# Antibody swaps against a Pasteurellaceae antirepressor domain

The target is the antirepressor protein ant N-terminal domain-containing protein from Pasteurellaceae.

Target sequence (residues unprefixed): MTNQTQLSTVQFHNQTLITFEQDNVQYVAMRPICENIGLDWAAQYSRINRDDVLSSIILMIRIVAEDGKNREMACFQLIT

Starting antibody Fv (heavy chain H:, light chain L:, each numbered sequentially): VH: QVQLQESGPGLVKPSQTLSLTCTVSAYSITIIITDNWIRQHPGKGLEWIGYIFHNGQAVYNPSLKSRVTISRDTSKNQFSLKLSSVTAADTAVYYCARGGLFTGIDSWGQGTTLTVSS VL: DIQMTQSPSSLSASVGDRVTITCRASQNIGSYVAWYQQKPGKVPKPLIYSASNLQSGVPSRFSGSGSGTDFTLTISSLQPEDVATYFCHQAMFNPWTFGAGTKLELK

Structure prediction before any mutation:
């Protein structure tokens, strides 16, 4: 089994998204979503971490990047 | 263009449960969708009731939380509102509305008038 | 709850006038403000999202500005079809809350 998270790049209405599956759950990365609509990611990251509702919906998921390093990503869980 | 249409009764008696359904047609370009219920009291402003994410998690206005349930039927492109123990204070125009988590409302339904009367 | 204080509550202006409507939040809400137009007898229509971004199909005479607590909706040259009530909306904190509205009429 590979130790690397398999990220997919997909197009949605001319918006580039990053998705992946981990433990049979599909996720979408939050940063591209925010940037595609013109929002500053650092500001959104801070808001998510301070808001109980947002932090229950947008999860910090640990992934293993292509360079072998662990990386935490803010993600939204998709329904398949 | 996303289109939303409310359906449900126009008249409900005090203490009954209001049940409204919103049918959503056409696609949305918003990735993290909030599907909302919002009401407008006669001669007054707008009050947010709550929203539901596409994954079924709902968020409610604390002022109504004990009486309100928002749910989703993904097979029918519908989401619904149940508001229990209604009183005359619940008389309003009820809108379903779609928005994004960060952007507020981008599509409003047609509105349906609810009157609570004995 | 975040109080959104909208001013003025009503306003009369002539065609061609520059119209400014303000909204003040009771605490810092970043740029999470939207603006809606509601014409008499009609449903609200989205105008602005994220304080300054124009919704699709909205005339360019509408603009929004502000961040933090103070927000402004501007109509650069009032047209007769702009007669409506305008609402601001904060989308940062639960519950989402609206201003009480500004009723705009022709002089």
């Amino acid at each position: 089994m590979t130790n690397q998270t398999q990220l997919s790049t997909v197009q949605f209405h001319n918006q580039t998204l990053i998705t992946f599956e981990q433990d049979n759950v599909q996720y979408v990365a939050m940063r591209p979503i925010c940037e595609n609509i013109g929002l500053d990611w650092a500001a959104q990251y801070s808001r998510i971490n301070r808001d109980d509702v947002l932090s229950s919906i947008i999860l910090m998921i640990r992934i293993v990047a292509e360079d072998g390093k662990n990386r935490e990503m803010a993600c939204f869980q998709l329904i398949t | 263009q996303v289109q939303l249409q409310e359906s449900g009764p126009g008249l409900v008696k005090p203490s009954q449960t209001l049940s409204l359904t919103c049918t959503v047609s056409a696609y949305s370009i918003t990735i993290i969708i909030t599907d909302n219920w919002i009401r407008q009291h006669p001669g007054k402003g707008l009050e947010w009731i709550g929203y539901i994410f596409h994954n079924g998690q709902a968020v409610y206005n604390p002022s109504l939380k004990s009486r309100v349930t928002i749910s989703r039927d993904t097979s029918k492109n519908q989401f619904s509102l149940k508001l229990s123990s209604v009183t005359a204070a619940d008389t309003a125009v009820y809108y379903c509305a779609r928005g994004g988590l960060f952007t507020g409302i981008d599509s409003w339904g047609q509105g349906t008038t609810l009157t609570v009367s004995s | 709850d975040i109080q959104m204080t909208q001013s003025p509550s009503s306003l009369s202006a002539s065609v061609g006038d520059r119209v400014t409507i303000t909204c003040r939040a009771s605490q810092n809400i970043g740029s999470y403000v939207a603006w809606y137009q509601q014409k008499p007898g009609k449903v609200p229509k989205p105008l602005i999202y994220s304080a300054s971004n124009l919704q699709s199909g909205v005339p360019s005479r509408f603009s929004g500005s502000g961040s933090g607590t103070d927000f402004t909706l501007t109509i650069s040259s009032l047209q007769p079809e702009d007669v409506a009530t305008y609402f601001c909306h904060q989308a940062m904190f639960n519950p989402w809350t609206f201003g009480a509205g500004t009723k705009l009429e022709l002089k």

All structures and outcomes here are computed, and none has been measured experimentally.

## 1. H:Ile29Asn and H:Ile31Phe

In CDR-H1, H:Ile29 touches His13 and makes a backbone hydrogen bond to Gln15, while H:Ile31 contacts Phe12, Gln15, Leu17 and Ile33. How would you rate these swaps for binding?

Prediction: Neutral, most likely, so the starting design remains the parent.

H:Asn29 keeps His13 but loses the bond. H:Phe31 leaves Gln15 and reaches Val28 and Leu78, so gains and losses may cancel.

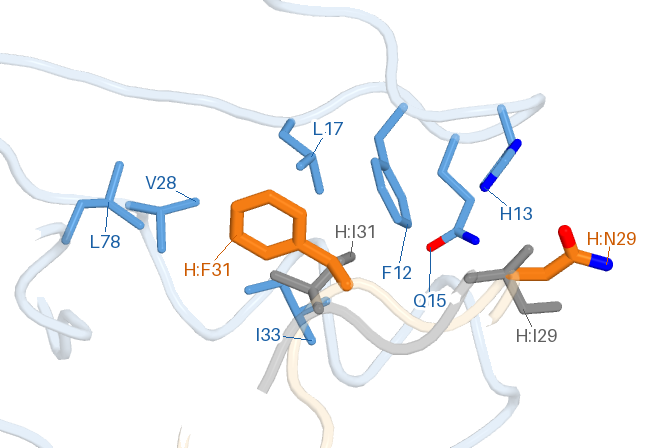
H:Ile29Asn and H:Ile31Phe near Phe12, His13 and Gln15, with old side chains gray, new ones orange and target residues blue. These views use one predicted model apiece and draw its polar contacts as dashes; the text follows the consensus of the predictions, so the two can differ.

## 2. H:Ile29Asn and L:Ala91Ile

The same position 29 swap now accompanies one in CDR-L3, where the backbone of L:Ala91 bonds to Arg47. Would the complex be more or less stable?

Prediction: More stable. This mutant becomes the parent.

Both positions keep their contacts. Elsewhere, the H:Leu101 backbone bonds to Arg47, H:Phe53 reaches Leu54 and H:Phe102 reaches Ile33. The gain may be indirect, and neither swap can claim it alone.

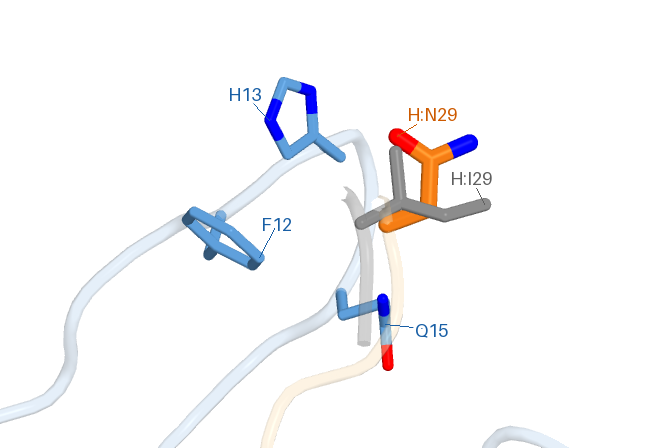
H:Ile29Asn beside Phe12, His13 and Gln15.

## 3. H:Thr30Pro and L:Val33Phe

Neither H:Thr30 in CDR-H1 nor L:Val33 in CDR-L1 steadily touches the target. Do these swaps bring stronger binding than the parent's?

Prediction: No, binding weakens greatly.

No reliable pose emerges. Proline restricts the backbone and phenylalanine needs extra room, so either might distort its loop.

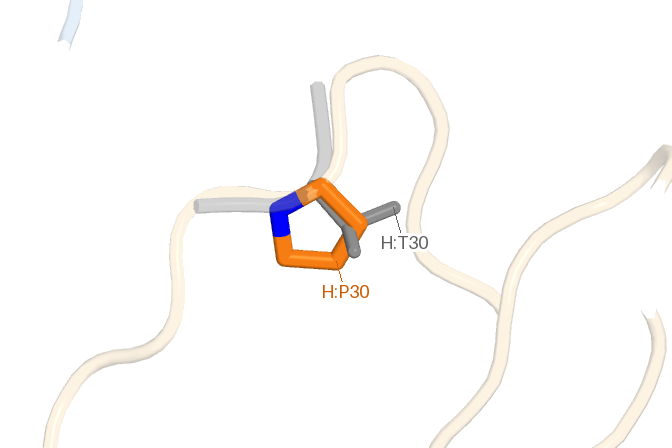
H:Thr30Pro, overlaid on the parent's pose, with no target residue close enough to draw.

## 4. H:Phe53Leu and L:Val33Phe

H:Phe53 in CDR-H2 lies against Leu54, Ile57 and Phe76, while L:Val33 has no steady partner. What happens to binding with this pair?

Prediction: It gets weaker.

H:Leu53 only grazes that hydrophobic patch, suggesting the ring's reach matters. L:Phe33 still has no steady contact, though an indirect cost remains possible.

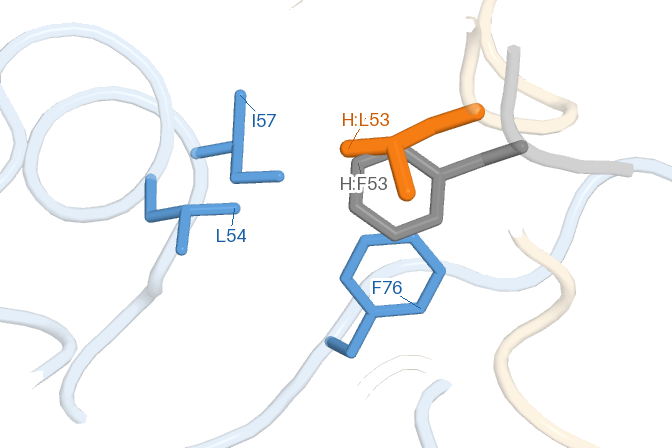
H:Phe53Leu with Leu54, Ile57 and Phe76.

## 5. H:Phe53Ile and H:Phe102Trp

H:Phe53 covers that same patch, and H:Phe102 in CDR-H3 nestles among Met30, Ile33, Cys34, Ile37, Trp41 and Gln44. Is this mutant a stronger binder?

Prediction: No, it is weaker.

H:Ile53 touches Val53 and Ile57 but loses Leu54 and Phe76. H:Trp102 trades Ile37 and Trp41 for Leu39. Both remain hydrophobic, so shape is the likelier problem.

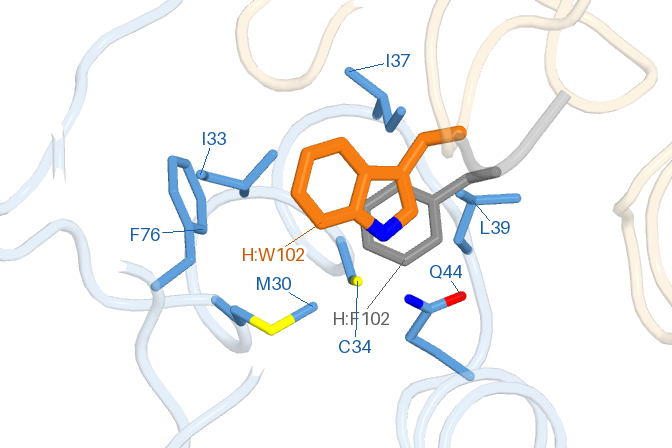
H:Phe102Trp among Met30, Ile33, Cys34 and Gln44.

## 6. H:Ile32Val and H:Val59Phe

H:Ile32 in CDR-H1 contacts Met30, Ile33 and Phe76, and H:Val59 in CDR-H2 touches Val53. How would you rate these changes?

Prediction: Harmful, most likely.

The shorter H:Val32 loses Ile33, while H:Phe59 finds no new partner. H:Phe53 also slips off Leu54 and Phe76, perhaps because the added bulk shifts its loop.

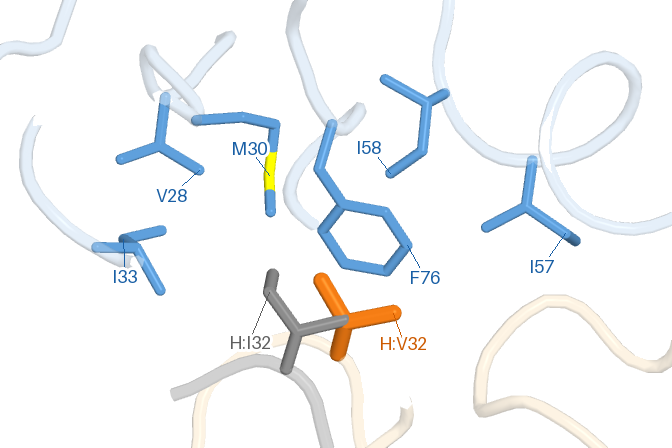
H:Ile32Val near Met30, Ile33 and Phe76.

## 7. L:Tyr32Glu and L:Ile91Val

L:Tyr32 in CDR-L1 rests against Gln44 and Arg47 and hydrogen-bonds to the Ala43 backbone. L:Ile91 bonds to Arg47 through its own backbone. Would these swaps make the complex more or less stable?

Prediction: More stable. Both carry forward into the new parent.

L:Glu32 touches Leu39, hydrogen-bonds to Gln44 and forms a salt bridge with Arg47, while L:Val91 keeps the backbone bond. Pairing opposite charges is a plausible reason, although the glutamate is not tested alone.

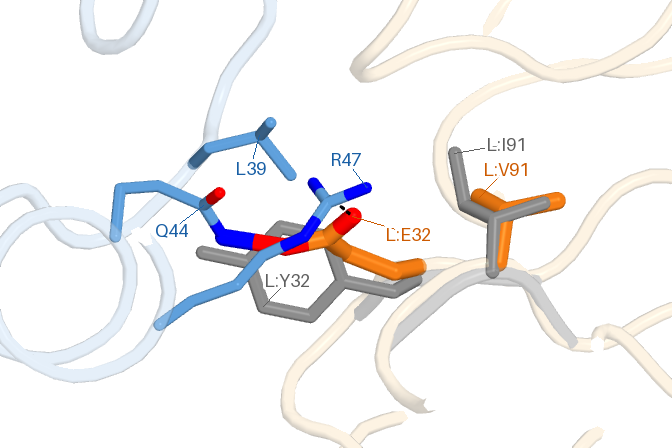
L:Tyr32Glu and L:Ile91Val with Leu39, Gln44 and Arg47, the old binder overlaid on the new pose.

## 8. H:Asn55Phe and H:Phe102Ile

H:Asn55 in CDR-H2 just brushes Ile57, while H:Phe102 contacts Met30, Cys34, Leu39 and Gln44. Does this pair strengthen binding?

Prediction: No, binding weakens sharply.

H:Phe55 settles against Ile57 and Phe76, but H:Ile102 loses Met30 and Gln44 while gaining Ile37. The H:Asn29 bond to Gln15 also disappears. Isoleucine may fill the site less well than a flat ring, though either swap could be responsible.

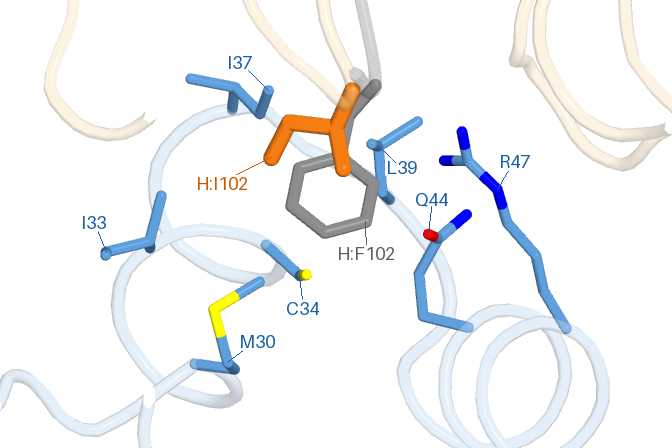
H:Phe102Ile among Met30, Cys34, Ile37 and Leu39.

## 9. H:Tyr27Arg and H:Gln57Trp

H:Tyr27 in CDR-H1 has no steady target contact, and H:Gln57 in CDR-H2 hydrogen-bonds to Ser56. What happens to binding if we swap both?

Prediction: It gets weaker.

H:Trp57 lies against Val53, Ser56 and Ile57 without the hydrogen bond, and H:Arg27 finds no partner. Packing may not repay the lost polar contact, or the tyrosine may have supported its loop.

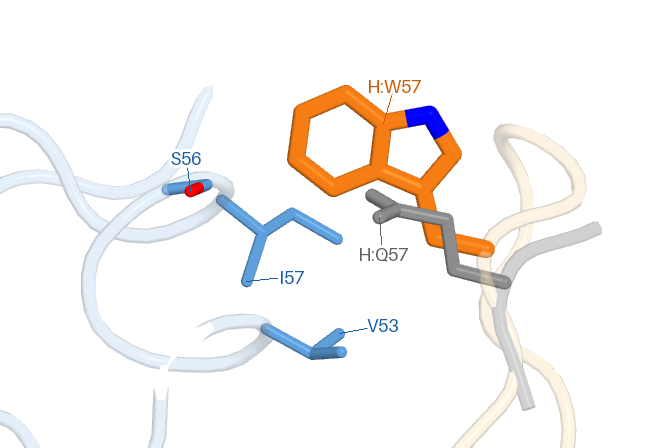
H:Gln57Trp beside Val53, Ser56 and Ile57.

## 10. H:Ile31Trp and L:Ser50Phe

H:Ile31 now sits among Phe12, Leu17, Ile33 and Phe76. L:Ser50 in CDR-L2 skims Ile37 and Leu39. Is this mutant a stronger binder?

Prediction: No, it is far weaker.

The complex has no dependable pose, so crowding is only an inference. Position 31 accepted phenylalanine earlier, but tryptophan may be too large, or L:Phe50 may lack room.

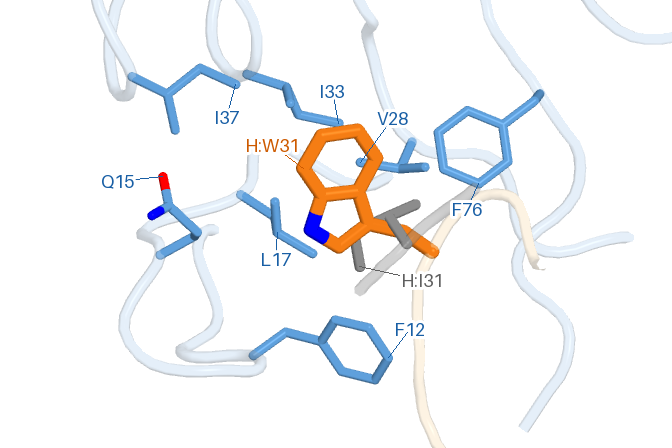
H:Ile31Trp with Phe12, Leu17, Ile33 and Phe76.

## 11. H:Ile31Asp and H:Phe53Thr

H:Ile31 occupies that same hydrophobic site, and H:Phe53 covers Val53, Leu54 and Ile57. How would you rate these replacements?

Prediction: Very harmful, most likely.

No trustworthy pose is found. Aspartate would put a charge among nonpolar side chains, and threonine would cover much less surface than the ring. Either could explain the loss.

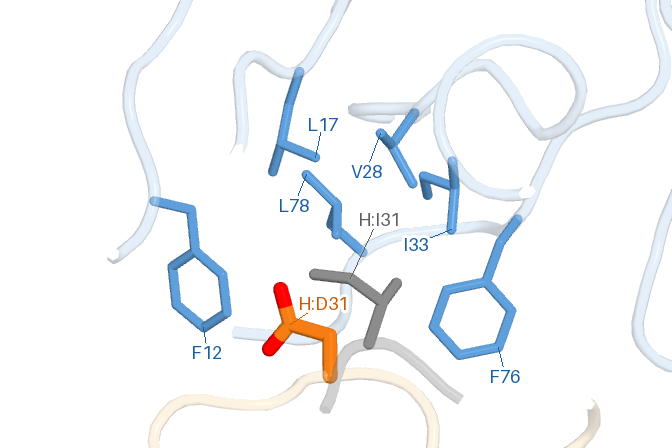
H:Ile31Asp near Phe12, Leu17, Ile33 and Phe76, overlaid on the parent's pose.

## 12. H:Asn29Ser and L:Val91Ile

H:Asn29 touches His13 and bonds to Gln15 through its backbone, as L:Val91 does to Arg47. Would these swaps leave the complex more or less stable?

Prediction: More stable. This mutant takes over as parent.

Both positions keep their contacts. L:Glu32 adds packing against Gln44, while L:Met92 loses its backbone bond to Arg47. These shifts do not clearly explain the gain.

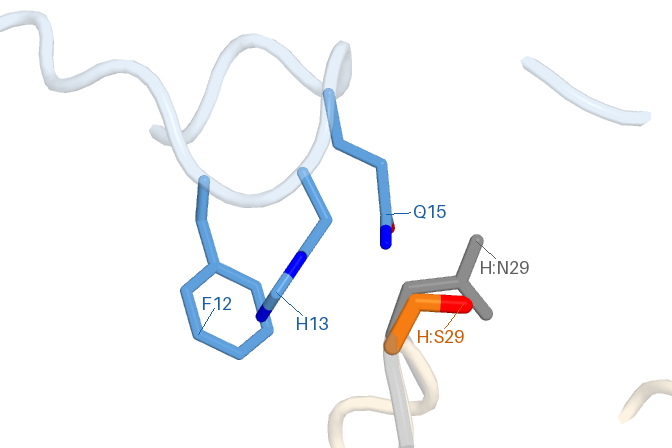
H:Asn29Ser beside Phe12, His13 and Gln15.

## 13. H:Ala58Tyr and L:Ile91Trp

H:Ala58 in CDR-H2 grazes Val53, and L:Ile91 holds its backbone bond to Arg47. Do these larger residues bring stronger binding?

Prediction: No, binding weakens greatly.

H:Tyr58 still only grazes Val53, and L:Trp91 loses the bond. H:Ser29 also lets go of His13 and Gln15, suggesting that one or both rings displace the binder.

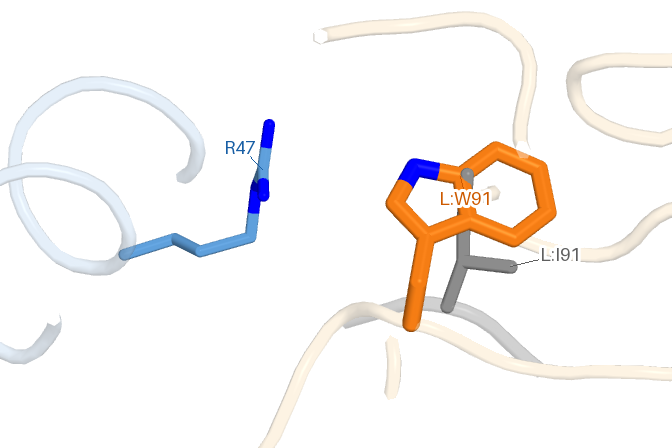
L:Ile91Trp beside Arg47.

## 14. H:Ile32Val and L:Met92Leu

H:Ile32 now touches Met30 and Phe76. L:Met92 in CDR-L3 contacts Ala43 and Arg47, with a backbone bond to Arg50. What happens to binding here?

Prediction: It is roughly unchanged, and the parent stays.

Both conservative replacements keep those contacts. L:Glu32 loses its salt bridge, but H:Tyr51 gains a hydrogen bond to Arg47, which may compensate. Valine's tolerance here points to H:Val59Phe as the likelier problem in mutant 6, although the parents differ.

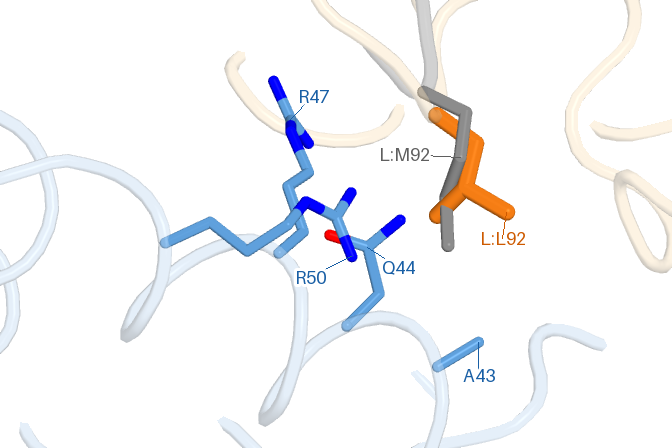
L:Met92Leu with Ala43, Arg47 and Arg50.

## 15. H:Ser28Gln and H:Ile32Phe

H:Ser28 in CDR-H1 lightly touches Phe12 and His13, while H:Ile32 rests on Met30 and Phe76. Is this mutant a stronger binder?

Prediction: No, it is much weaker.

H:Phe32 adds Val28 and Ile33, and H:Gln28 only brushes His13. However, H:Ile31 loses Ile33 and H:Ser29 loses its Gln15 bond. The extra bulk may gain local contacts by pushing the loop out of place.

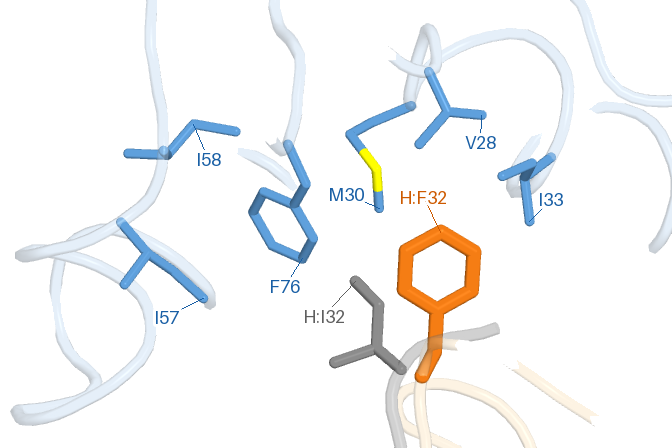
H:Ile32Phe among Val28, Met30, Ile33 and Phe76.

## 16. H:Ser29Asn and L:Ile91Gly

H:Ser29 touches His13 and bonds to Gln15, and L:Ile91 bonds to Arg47. How would you rate this pair of swaps?

Prediction: Neutral, most likely, so the parent is kept.

All these contacts survive. The bonds come from the binder's backbone, which probably explains why even glycine serves at position 91.

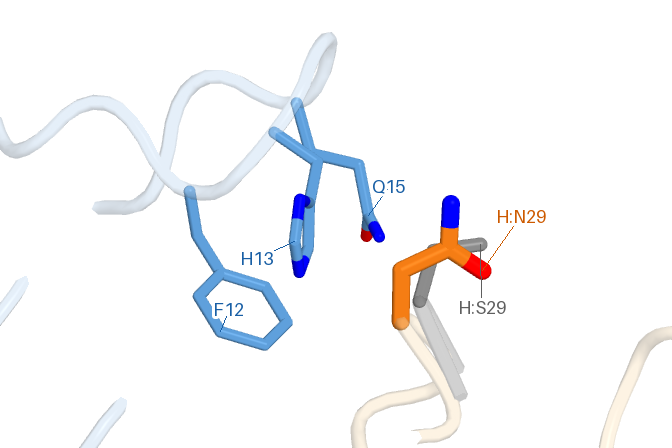
H:Ser29Asn beside Phe12, His13 and Gln15.

## What this target wants

The best design is mutant 12, which differs from the start by H:Ile29Ser, L:Tyr32Glu and L:Ala91Ile. It is predicted to bind far better than the start, with a confidently modelled interface.

Final sequence: VH: QVQLQESGPGLVKPSQTLSLTCTVSAYSSTIIITDNWIRQHPGKGLEWIGYIFHNGQAVYNPSLKSRVTISRDTSKNQFSLKLSSVTAADTAVYYCARGGLFTGIDSWGQGTTLTVSS VL: DIQMTQSPSSLSASVGDRVTITCRASQNIGSEVAWYQQKPGKVPKPLIYSASNLQSGVPSRFSGSGSGTDFTLTISSLQPEDVATYFCHQIMFNPWTFGAGTKLELK

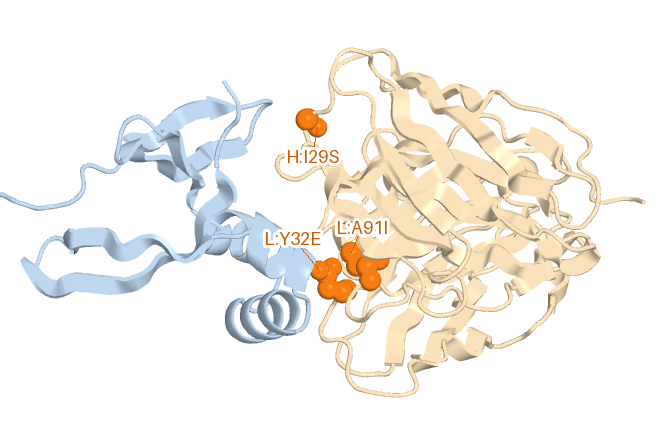
The final complex, with the target pale blue, the binder pale orange and side chains that differ from the start as orange spheres.

Because the swaps come in pairs, preferences at single positions are inferences. The predictions favor a hydrophobic heavy-chain core: H:Ile31 against Phe12, Leu17 and Ile33, and isoleucine or valine at H:32 against Met30 and Phe76. They favor phenylalanine both at H:53, over Val53, Leu54 and Ile57, and at H:102, among Met30, Cys34 and Leu39.

Around this core, they favor polar partners: L:Glu32 for Gln44 and Arg47, and H:Gln57 for Ser56. Backbone bonds from H:29 to Gln15, L:91 and H:101 to Arg47, and L:92 to Arg50 complete the fit. Serine or asparagine suits H:29, glycine or a compact aliphatic residue suits L:91, and methionine or leucine suits L:92.

The predictions argue against charge at H:31, replacing either phenylalanine, and tryptophan at H:31, H:57 or L:91. New rings at H:32, H:58 or H:59 also look risky, as do proline or added bulk at loop positions that do not touch the target.